The target is a cysteine-rich CPCC domain-containing protein from Actinomycetes, possibly one domain of it.

Target sequence: MDTPAKYPCPCCGHRTYTERPGSYEICSVCFWEDDDIQLRWPDRPGGANSLSLIDAQRAYAEMGAMEYRFTGIVRMAAPDEPLDDGWRPIDLTVDDFEPMGTGHAPWPADPTALYWWRPTFWRRRS

Starting nanobody, numbered sequentially along the chain: QVQLVESGGGLVQAEGSLRLSCLVSGDISENNVMGWYRQAPGKQREFVARIFGDDIITYADSVRGRFTISKDNSKKTLYLQMGSLQPEDTAVYYCRLHEERMYWGQGTQVTVSS

Modelled complex:
Amino acid sequence: MDTPAKYPCPCCGHRTYTERPGSYEICSVCFWEDDDIQLRWPDRPGGANSLSLIDAQRAYAEMGAMEYRFTGIVRMAAPDEPLDDGWRPIDLTVDDFEPMGTGHAPWPADPTALYWWRPTFWRRRS
Amino acid sequence: QVQLVESGGGLVQAEGSLRLSCLVSGDISENNVMGWYRQAPGKQREFVARIFGDDIITYADSVRGRFTISKDNSKKTLYLQMGSLQPEDTAVYYCRLHEERMYWGQGTQVTVSS
């Protein structure tokens, strides 16, 4: 049987998830939990992950886990967990995210549209 | 095969308390992750609280100080003690278990009236 498609973790970029954004799966490489609220608003702390996505990406780059307390339980990416094509950390000088607050647009029907590094990013300027 | 069954939801006045239970059937590993999640009508499902094994606990900021997650391994039951309830806590609450697979319960309704 074919292996299910794997989806990227937005903290480390590796394809470690078996479901689209909002699965709440925990990435074995960096320990980021797939909280799509924190993906849509990547400066928001205090969800499934205590750090915001932006801060978690910095922590992963520095210490190999999304937060210090998980460094003893994560692992390196396996060969079948490559970086997503074109993946990069968030760059707020070019990536357009909604401000936190009220009055939000509807959620995209395809939640992979939340992946800022892909050409299909829902807020990408055409 | 694992099944999760939530109970303990209901209607409660603001500032009241409820205790949710999640009964686990089947064998689970020591390195499991269990948690509570909630979904209000028209909103995304959101994280409430998680416990890794027996001792590593995380709360969403919106519930920290008001809710307590715990479990009783002898009863294979996960708990959520909810205090100081507010109308914005109204949602269906789901139990989740993650080890090799992800398992979700069917949910229990919590309604907080003002």

All structures and outcomes here are computed predictions, not measurements.

In the first step, the predicted affinity conferred by p.Arg96His, in the binder's CDR3, about equals that of the running best, so the starting design stays. The arginine forms a salt bridge with the target's Glu33 and a hydrogen bond to the backbone of Tyr24, whereas histidine only grazes Ser23 and Tyr24. The binder's Met102 gains packing against the target's Glu19, which may offset the loss.

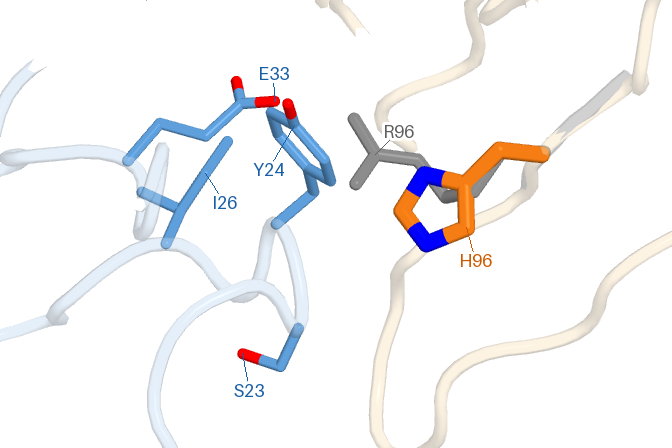
Close-up of p.Arg96His in the binder (old side chain gray, new orange), with the target's Ser23, Tyr24, Ile26 and Glu33 in blue. Only one of the repeated predictions is pictured each time, with dashes for its possible hydrogen bonds; the text follows the consensus of the predictions, so the two can differ.

Given p.Arg50Tyr, p.Phe52Arg and p.Tyr59Asn in CDR2, together with p.Arg96Asn, the model expects greatly diminished binding. It cannot place this variant reliably, so there are no new contacts to read. The binder gives up both arginines that pair with the target's Glu33, as well as the phenylalanine resting on the target's Phe31, and any of these losses could contribute.

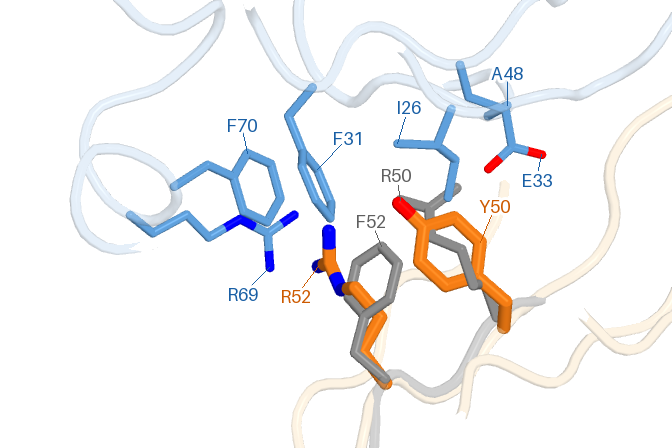
Close-up of p.Arg50Tyr and p.Phe52Arg, laid onto the earlier design's pose, near the target's Phe31, Glu33 and Ala48.

When p.Phe52Tyr is introduced into the running best, predicted binding is improved. The CDR2 ring still lies against the target's Phe31 and now also reaches Ile73. Tyrosine is a little longer than phenylalanine, and the fuller coverage of this hydrophobic patch probably explains the gain. The variant becomes the running best.

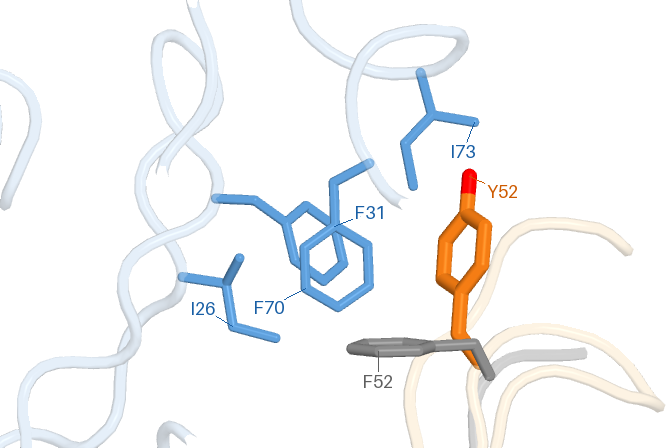
Close-up of p.Phe52Tyr with the target's Ile26, Phe31, Phe70 and Ile73.

Between the running best and a variant carrying p.Arg50Phe, p.Ile56Phe, p.Thr58Ser and p.Met102Tyr, the better predicted binder is the running best, by far. No reliable pose emerges for the variant. The binder's Arg50 makes a salt bridge to the target's Glu33 and a hydrogen bond to the backbone of Ala48, and phenylalanine can make neither. That is a plausible cause, though three other mutations come with it.

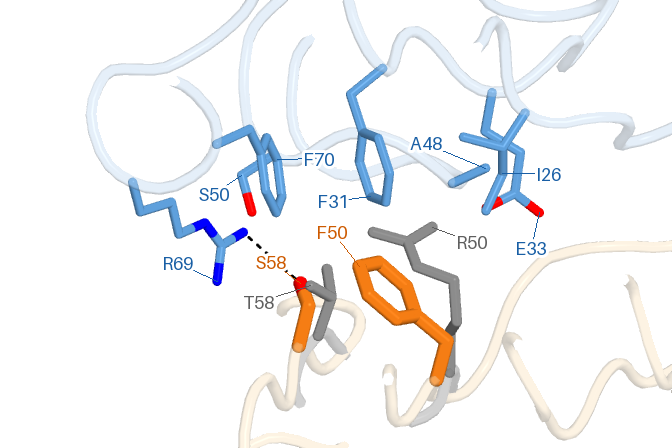
Close-up of p.Arg50Phe and p.Thr58Ser near the target's Glu33, Ala48, Ser50 and Arg69.

The modelled affinity conferred by p.Tyr59Asn roughly equals that of the running best, which keeps its tyrosine. Both residues merely brush the target's Gly47, so this CDR2 side chain appears to contribute little. The same mutation is therefore unlikely to have driven the loss in the second step.

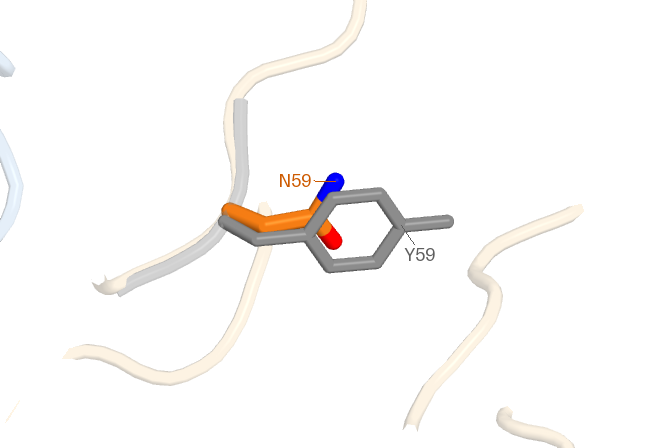
Close-up of p.Tyr59Asn, with no target residue near enough to be drawn.

Given p.Met102Ser, in CDR3, the model expects sharply diminished binding. Methionine lies against the target's Glu25, while serine makes only glancing contact with Ser23 and Glu25. The binder's His98 also loses its packing on the target's Ile26, although Arg50 and Arg96 gain some packing of their own. Serine is probably too short to cover the surface that methionine does.

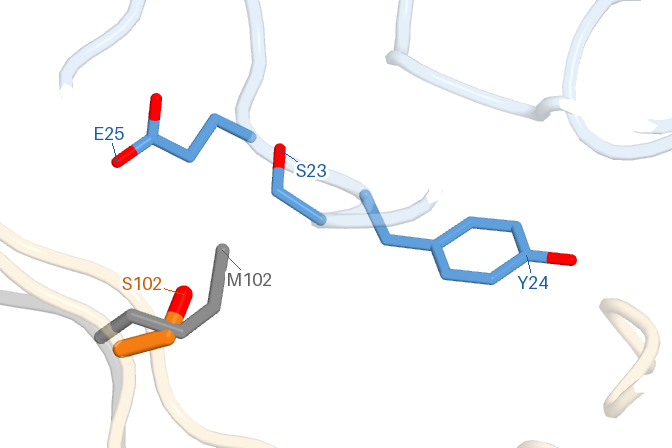
Close-up of p.Met102Ser with the target's Ser23, Tyr24 and Glu25.

When p.Val33Leu in CDR1 is introduced along with p.Arg50Thr, p.Tyr52His and p.Ile57Val, predicted binding is greatly weakened. The binder's Leu33 keeps the contact with the target's Ile26, but Thr50 scarcely reaches Glu33 and His52 holds Phe31 without Ile73. The backbone hydrogen bond from binder position 57 to the target's Arg69 also goes, as does the packing of the binder's His98 on Glu25. This step alone cannot separate these losses.

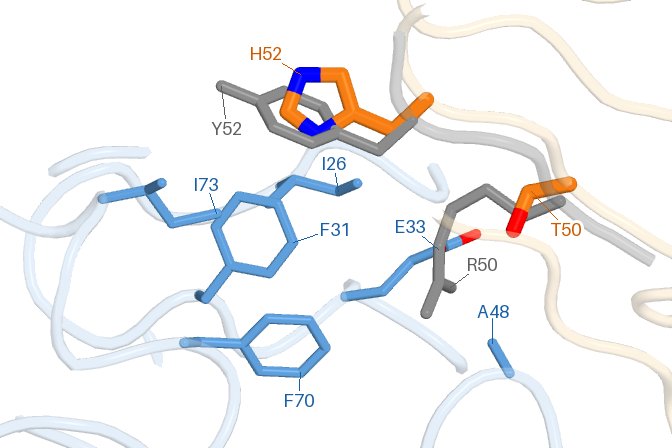
Close-up of p.Arg50Thr and p.Tyr52His near the target's Phe31, Glu33, Ala48 and Ile73.

Of the running best and the p.Arg96Phe variant, the running best is predicted to bind much better, and the variant finds no dependable pose. Histidine was tolerated here in the starting design without the salt bridge, so lost charge is an incomplete explanation. More likely, a bulky, wholly nonpolar ring sits poorly beside the target's Glu33 carboxylate and Tyr24 backbone.

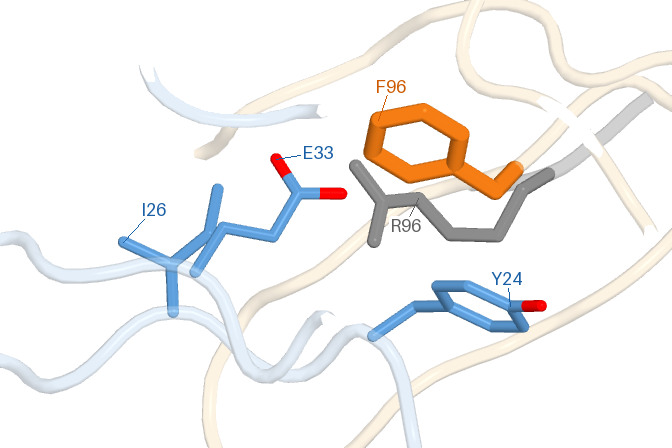
Close-up of p.Arg96Phe with the target's Tyr24, Ile26 and Glu33.

The predicted affinity conferred by p.Val33Thr, p.Met34Leu, p.Tyr52Leu and p.His98Gln together exceeds that of the running best. The binder's Thr33 packs against the target's Ile26 as valine did, and position 34 has no steady contact before or after. Leu52 keeps the target's Phe31 but gives up Ile73, Gln98 only skims Tyr24, Glu25 and Ile26 where histidine packed on the latter two, and the binder's Ile57 loses its backbone hydrogen bond to Arg69. The contacts do not explain the gain, and no single mutation can be credited. All four are carried forward in the new running best.

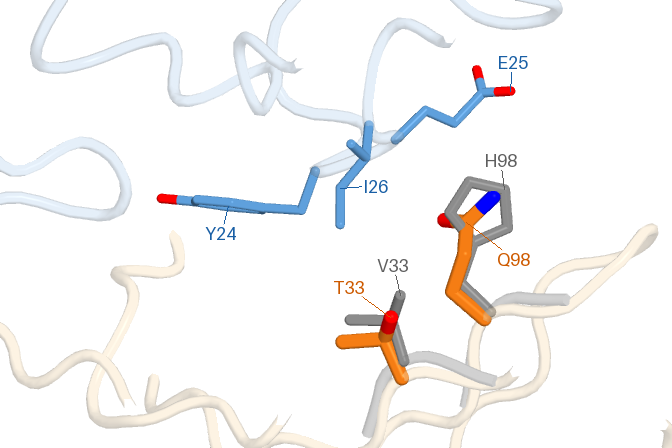
Close-up of p.His98Gln and p.Val33Thr with the target's Tyr24, Glu25 and Ile26.

Given p.Arg50Asn, p.Leu52Tyr, p.Ile57Gly and p.Tyr59Trp, all in CDR2, the model expects much diminished binding. Tyr52 spreads over the target's Phe31, Arg69 and Phe70, but Asn50 falls short of the bonds arginine made to Glu33 and Ala48. Positions 57 and 59 remain marginal. The hydrogen bond to the target's Arg69 passes from the binder's Thr58 to the backbone of Ile56, and framework residues Gln44 and Asp61 lose packing. The extra aromatic contact apparently cannot make up for the rest.

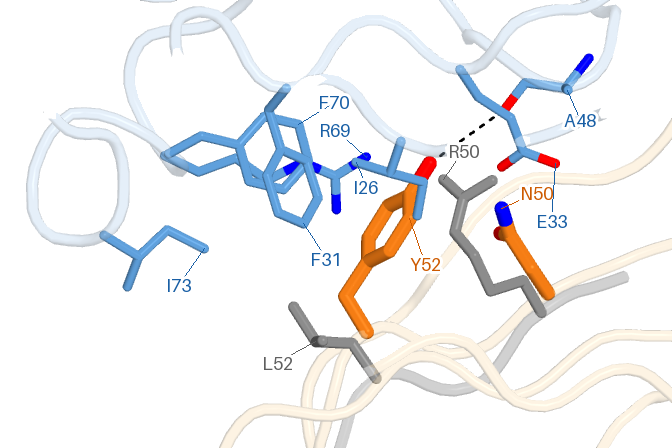
Close-up of p.Leu52Tyr and p.Arg50Asn near the target's Phe31, Glu33, Arg69 and Phe70.

When p.Arg50Thr is introduced alone, predicted binding is severely weakened. Threonine hardly touches the target's Glu33, the hydrogen bond to Ala48 disappears, and the binder's Arg45 no longer packs on Tyr24. Arg50 sits near the target's like-charged Arg69, but any relief from that repulsion seems small beside the loss of its reach and its bonds. This mutation could by itself account for the earlier loss in which it took part.

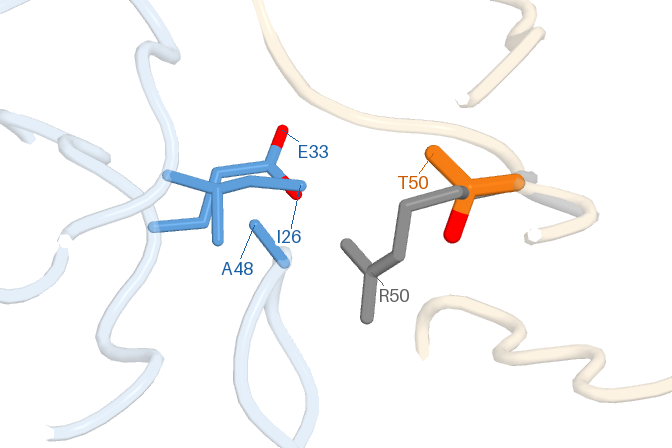
Close-up of p.Arg50Thr with the target's Ile26, Glu33 and Ala48.

Between the running best and a variant with p.Gly53Ser, p.Asp55Ser, p.Ile56Leu and p.Arg101Lys, the better predicted binder is the running best. Binder positions 53, 55 and 101 make no steady contact in either. Leu56 packs on the target's Phe70, which isoleucine only grazed, and the binder's Phe47 and Ile57 gain contacts while Gln44 loses the target's Ile37. These contacts do not account for the decline, which might instead reflect a change in the loop's preferred shape.

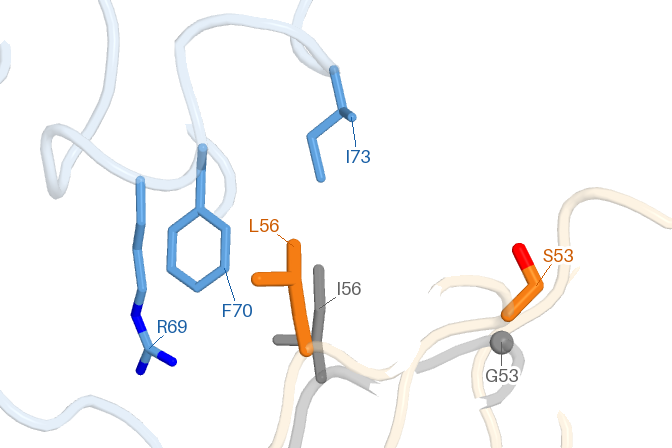
Close-up of p.Ile56Leu and p.Gly53Ser with the target's Arg69, Phe70 and Ile73.

The computed affinity conferred by p.Thr33Leu, p.Arg50Ser, p.Tyr59Phe and p.Met102Leu trails that of the running best by a wide margin. The two leucines preserve the packing on the target's Ile26 and Glu25, Phe59 stays peripheral, and the binder's Gln98 gains a hydrogen bond to the Ile26 backbone. Ser50, however, has no steady contact, and the binder's Arg45 again loses its packing on Tyr24. The resemblance to p.Arg50Thr makes position 50 the likeliest cause.

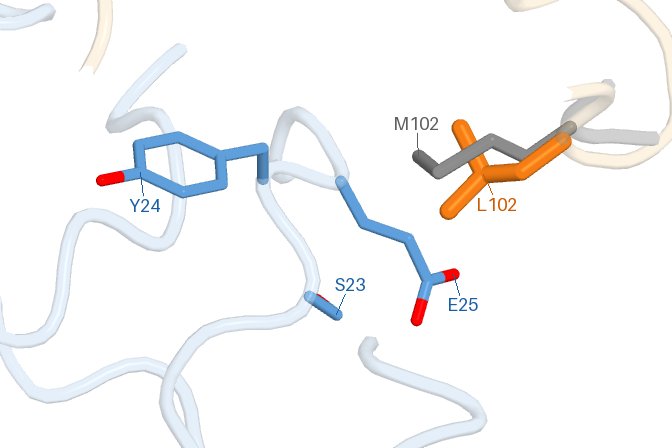
Close-up of p.Met102Leu with the target's Ser23, Tyr24 and Glu25.

Given p.Leu52Ala, the model expects greatly diminished binding. Leucine packs against the target's Phe31, which alanine's methyl group can scarcely reach, and the binder's Arg45 loses its packing on Tyr24 as well. Since phenylalanine, tyrosine and leucine all cover Phe31, the position seems to need hydrophobic bulk, aromatic or not.

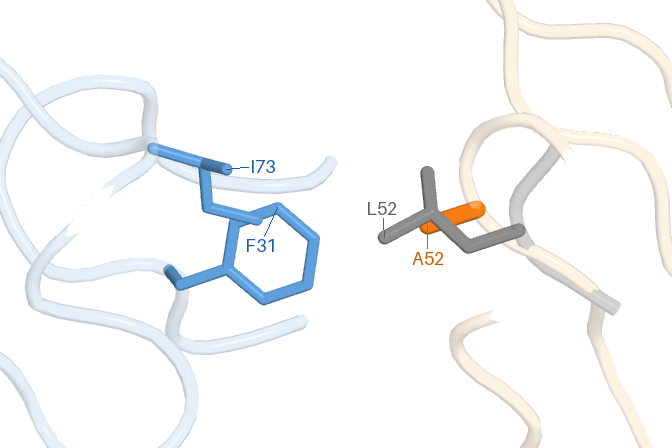
Close-up of p.Leu52Ala with the target's Phe31 and Ile73.

When p.Thr33Trp, p.Arg50His, p.Thr58His and p.Tyr59Gln are introduced together, modelled binding is greatly weakened. Trp33 adds the target's Phe31 to its Ile26 contact, and the binder's Gln98 engages Glu25 and Ile26, while Gln59 drifts off the target. His58 leaves the target's Arg69 to hydrogen-bond with the backbone of Gly47 and Ala48 and pack on Ala48 and Ser50. His50 keeps only a hydrogen bond to Glu33. The new contacts apparently do not replace those of Arg50 and Thr58.

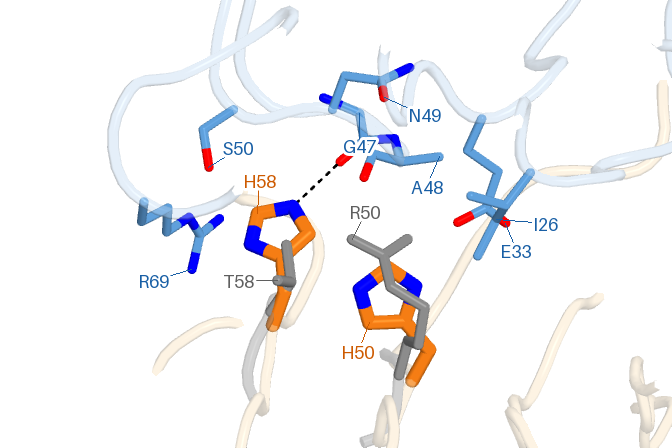
Close-up of p.Thr58His and p.Arg50His near the target's Glu33, Gly47, Ala48, Ser50 and Arg69.

Of the running best and a variant with p.Arg50Trp, p.Leu52Ile, p.Ile56Pro and p.Thr58Glu, the running best is predicted to bind far better. Glu58 forms a salt bridge with the target's Arg69, Ile52 keeps Phe31, and Pro56 makes no steady contact. Trp50 retains the hydrogen bond to the target's Ala48 and packs on Phe70, but no longer pairs with Glu33. That missing pairing is a reasonable suspect, though proline may also distort CDR2.

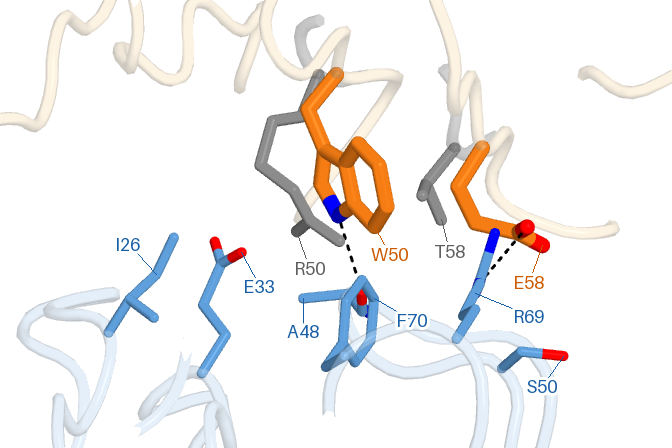
Close-up of p.Arg50Trp and p.Thr58Glu near the target's Glu33, Ala48, Arg69 and Phe70.

The predicted affinity conferred by p.Ile57Pro trails that of the running best. Isoleucine only brushes the target's Arg69 and proline has no steady contact, but the neighboring binder residue, Thr58, loses its hydrogen bond to Arg69. Proline restricts the backbone and lacks an amide hydrogen, so it probably acts by shifting this stretch of CDR2.

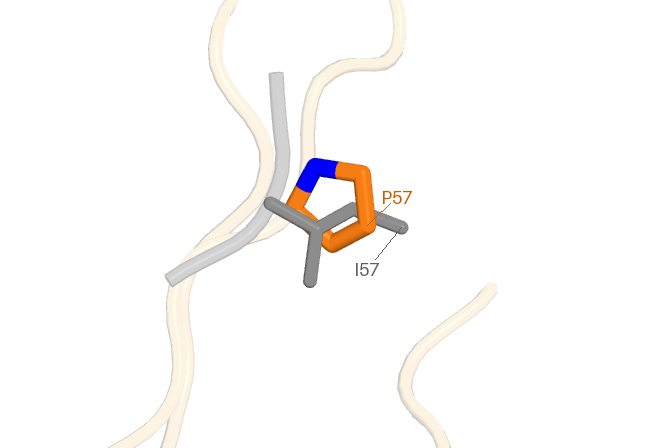
Close-up of p.Ile57Pro, with no target residue within drawing range.

Given p.Thr58Ile, the model expects sharply diminished binding. Isoleucine is branched like threonine but has no hydroxyl, and the hydrogen bond to the target's Arg69 gives way to faint contacts with Ala48, Ser50 and Arg69. The binder's Arg50 and Arg96 gain some packing while Arg45 loses some. Together with the proline result, this suggests that the polar link to Arg69 matters.

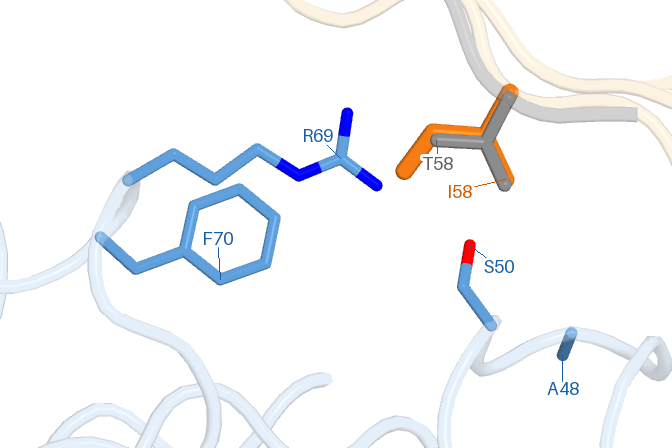
Close-up of p.Thr58Ile with the target's Ala48, Ser50, Arg69 and Phe70.

When p.Thr33Leu, p.Arg50His, p.Thr58Asn and p.Met102Tyr are introduced, predicted binding is weakened. Leu33 stays on the target's Ile26, Asn58 trades Arg69 for hydrogen bonds to Gly47, Ala48 and Ser50, and Tyr102 moves from Glu25 to pack and hydrogen-bond with Glu19. His50 hydrogen-bonds to the target's Glu33, but the binder's Arg96 loses its salt bridge there, leaving that carboxylate without either arginine partner. The new polar contacts may explain why the drop is milder than with other replacements of Arg50.

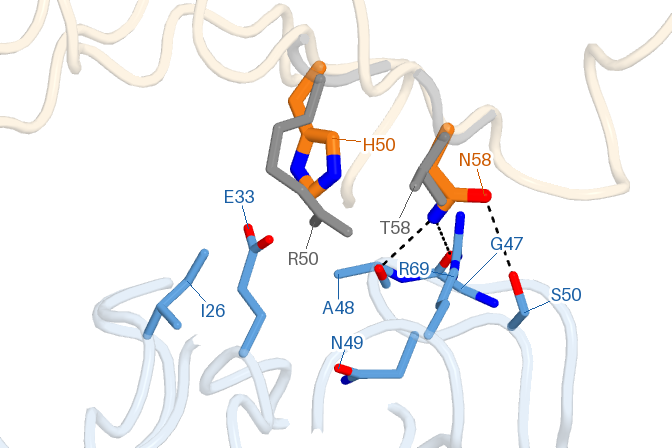
Close-up of p.Thr58Asn and p.Arg50His near the target's Glu33, Gly47, Ala48, Ser50 and Arg69.

The best design overall differs from the start by p.Val33Thr, p.Met34Leu, p.Phe52Leu (by way of tyrosine) and p.His98Gln. It is predicted to bind far better than the starting nanobody, with a confidently modelled interface.

Final sequence: QVQLVESGGGLVQAEGSLRLSCLVSGDISENNTLGWYRQAPGKQREFVARILGDDIITYADSVRGRFTISKDNSKKTLYLQMGSLQPEDTAVYYCRLQEERMYWGQGTQVTVSS

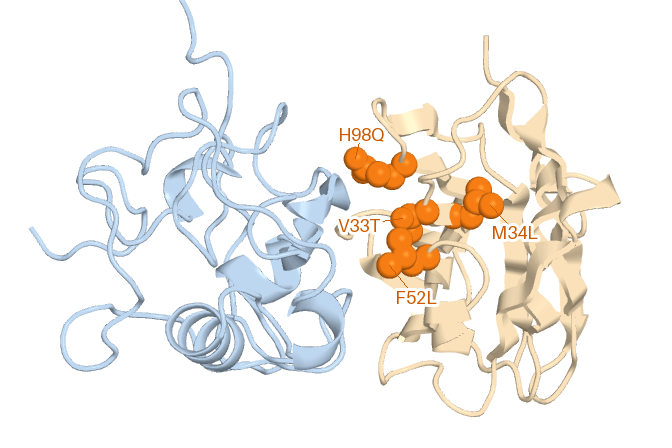
The whole final complex, with the target pale blue, the binder pale orange and the side chains that differ from the start as orange spheres.

The predictions favor a binder organized around the target's Glu33, which takes salt bridges from the binder's Arg50 and Arg96 and a hydrogen bond from Tyr37. Position 50 appears to need arginine's length and charge, since every variant replacing it fares worse, although only threonine is tested alone. Position 96 tolerates histidine but not phenylalanine. Around this center, the model prefers a sizeable hydrophobic side chain at binder position 52 against the target's Phe31, threonine at 58 to hydrogen-bond with Arg69, and a long side chain such as methionine at 102 against Glu25. The binder's Thr33 covers the target's Ile26, while position 59 looks permissive.

The framework also carries part of the predicted interface, though none of these contact residues is varied. The binder's Gln44 meets the target's Asp36, Ile37 and Trp107, Tyr37 and Arg45 hold Tyr24, and Phe47 and Asp61 lie along the loop from Gly46 to Ala48. The predictions argue against very small side chains at binder positions 52 and 102, proline at 57, a nonpolar replacement at 58, and above all giving up Arg50 for new contacts elsewhere.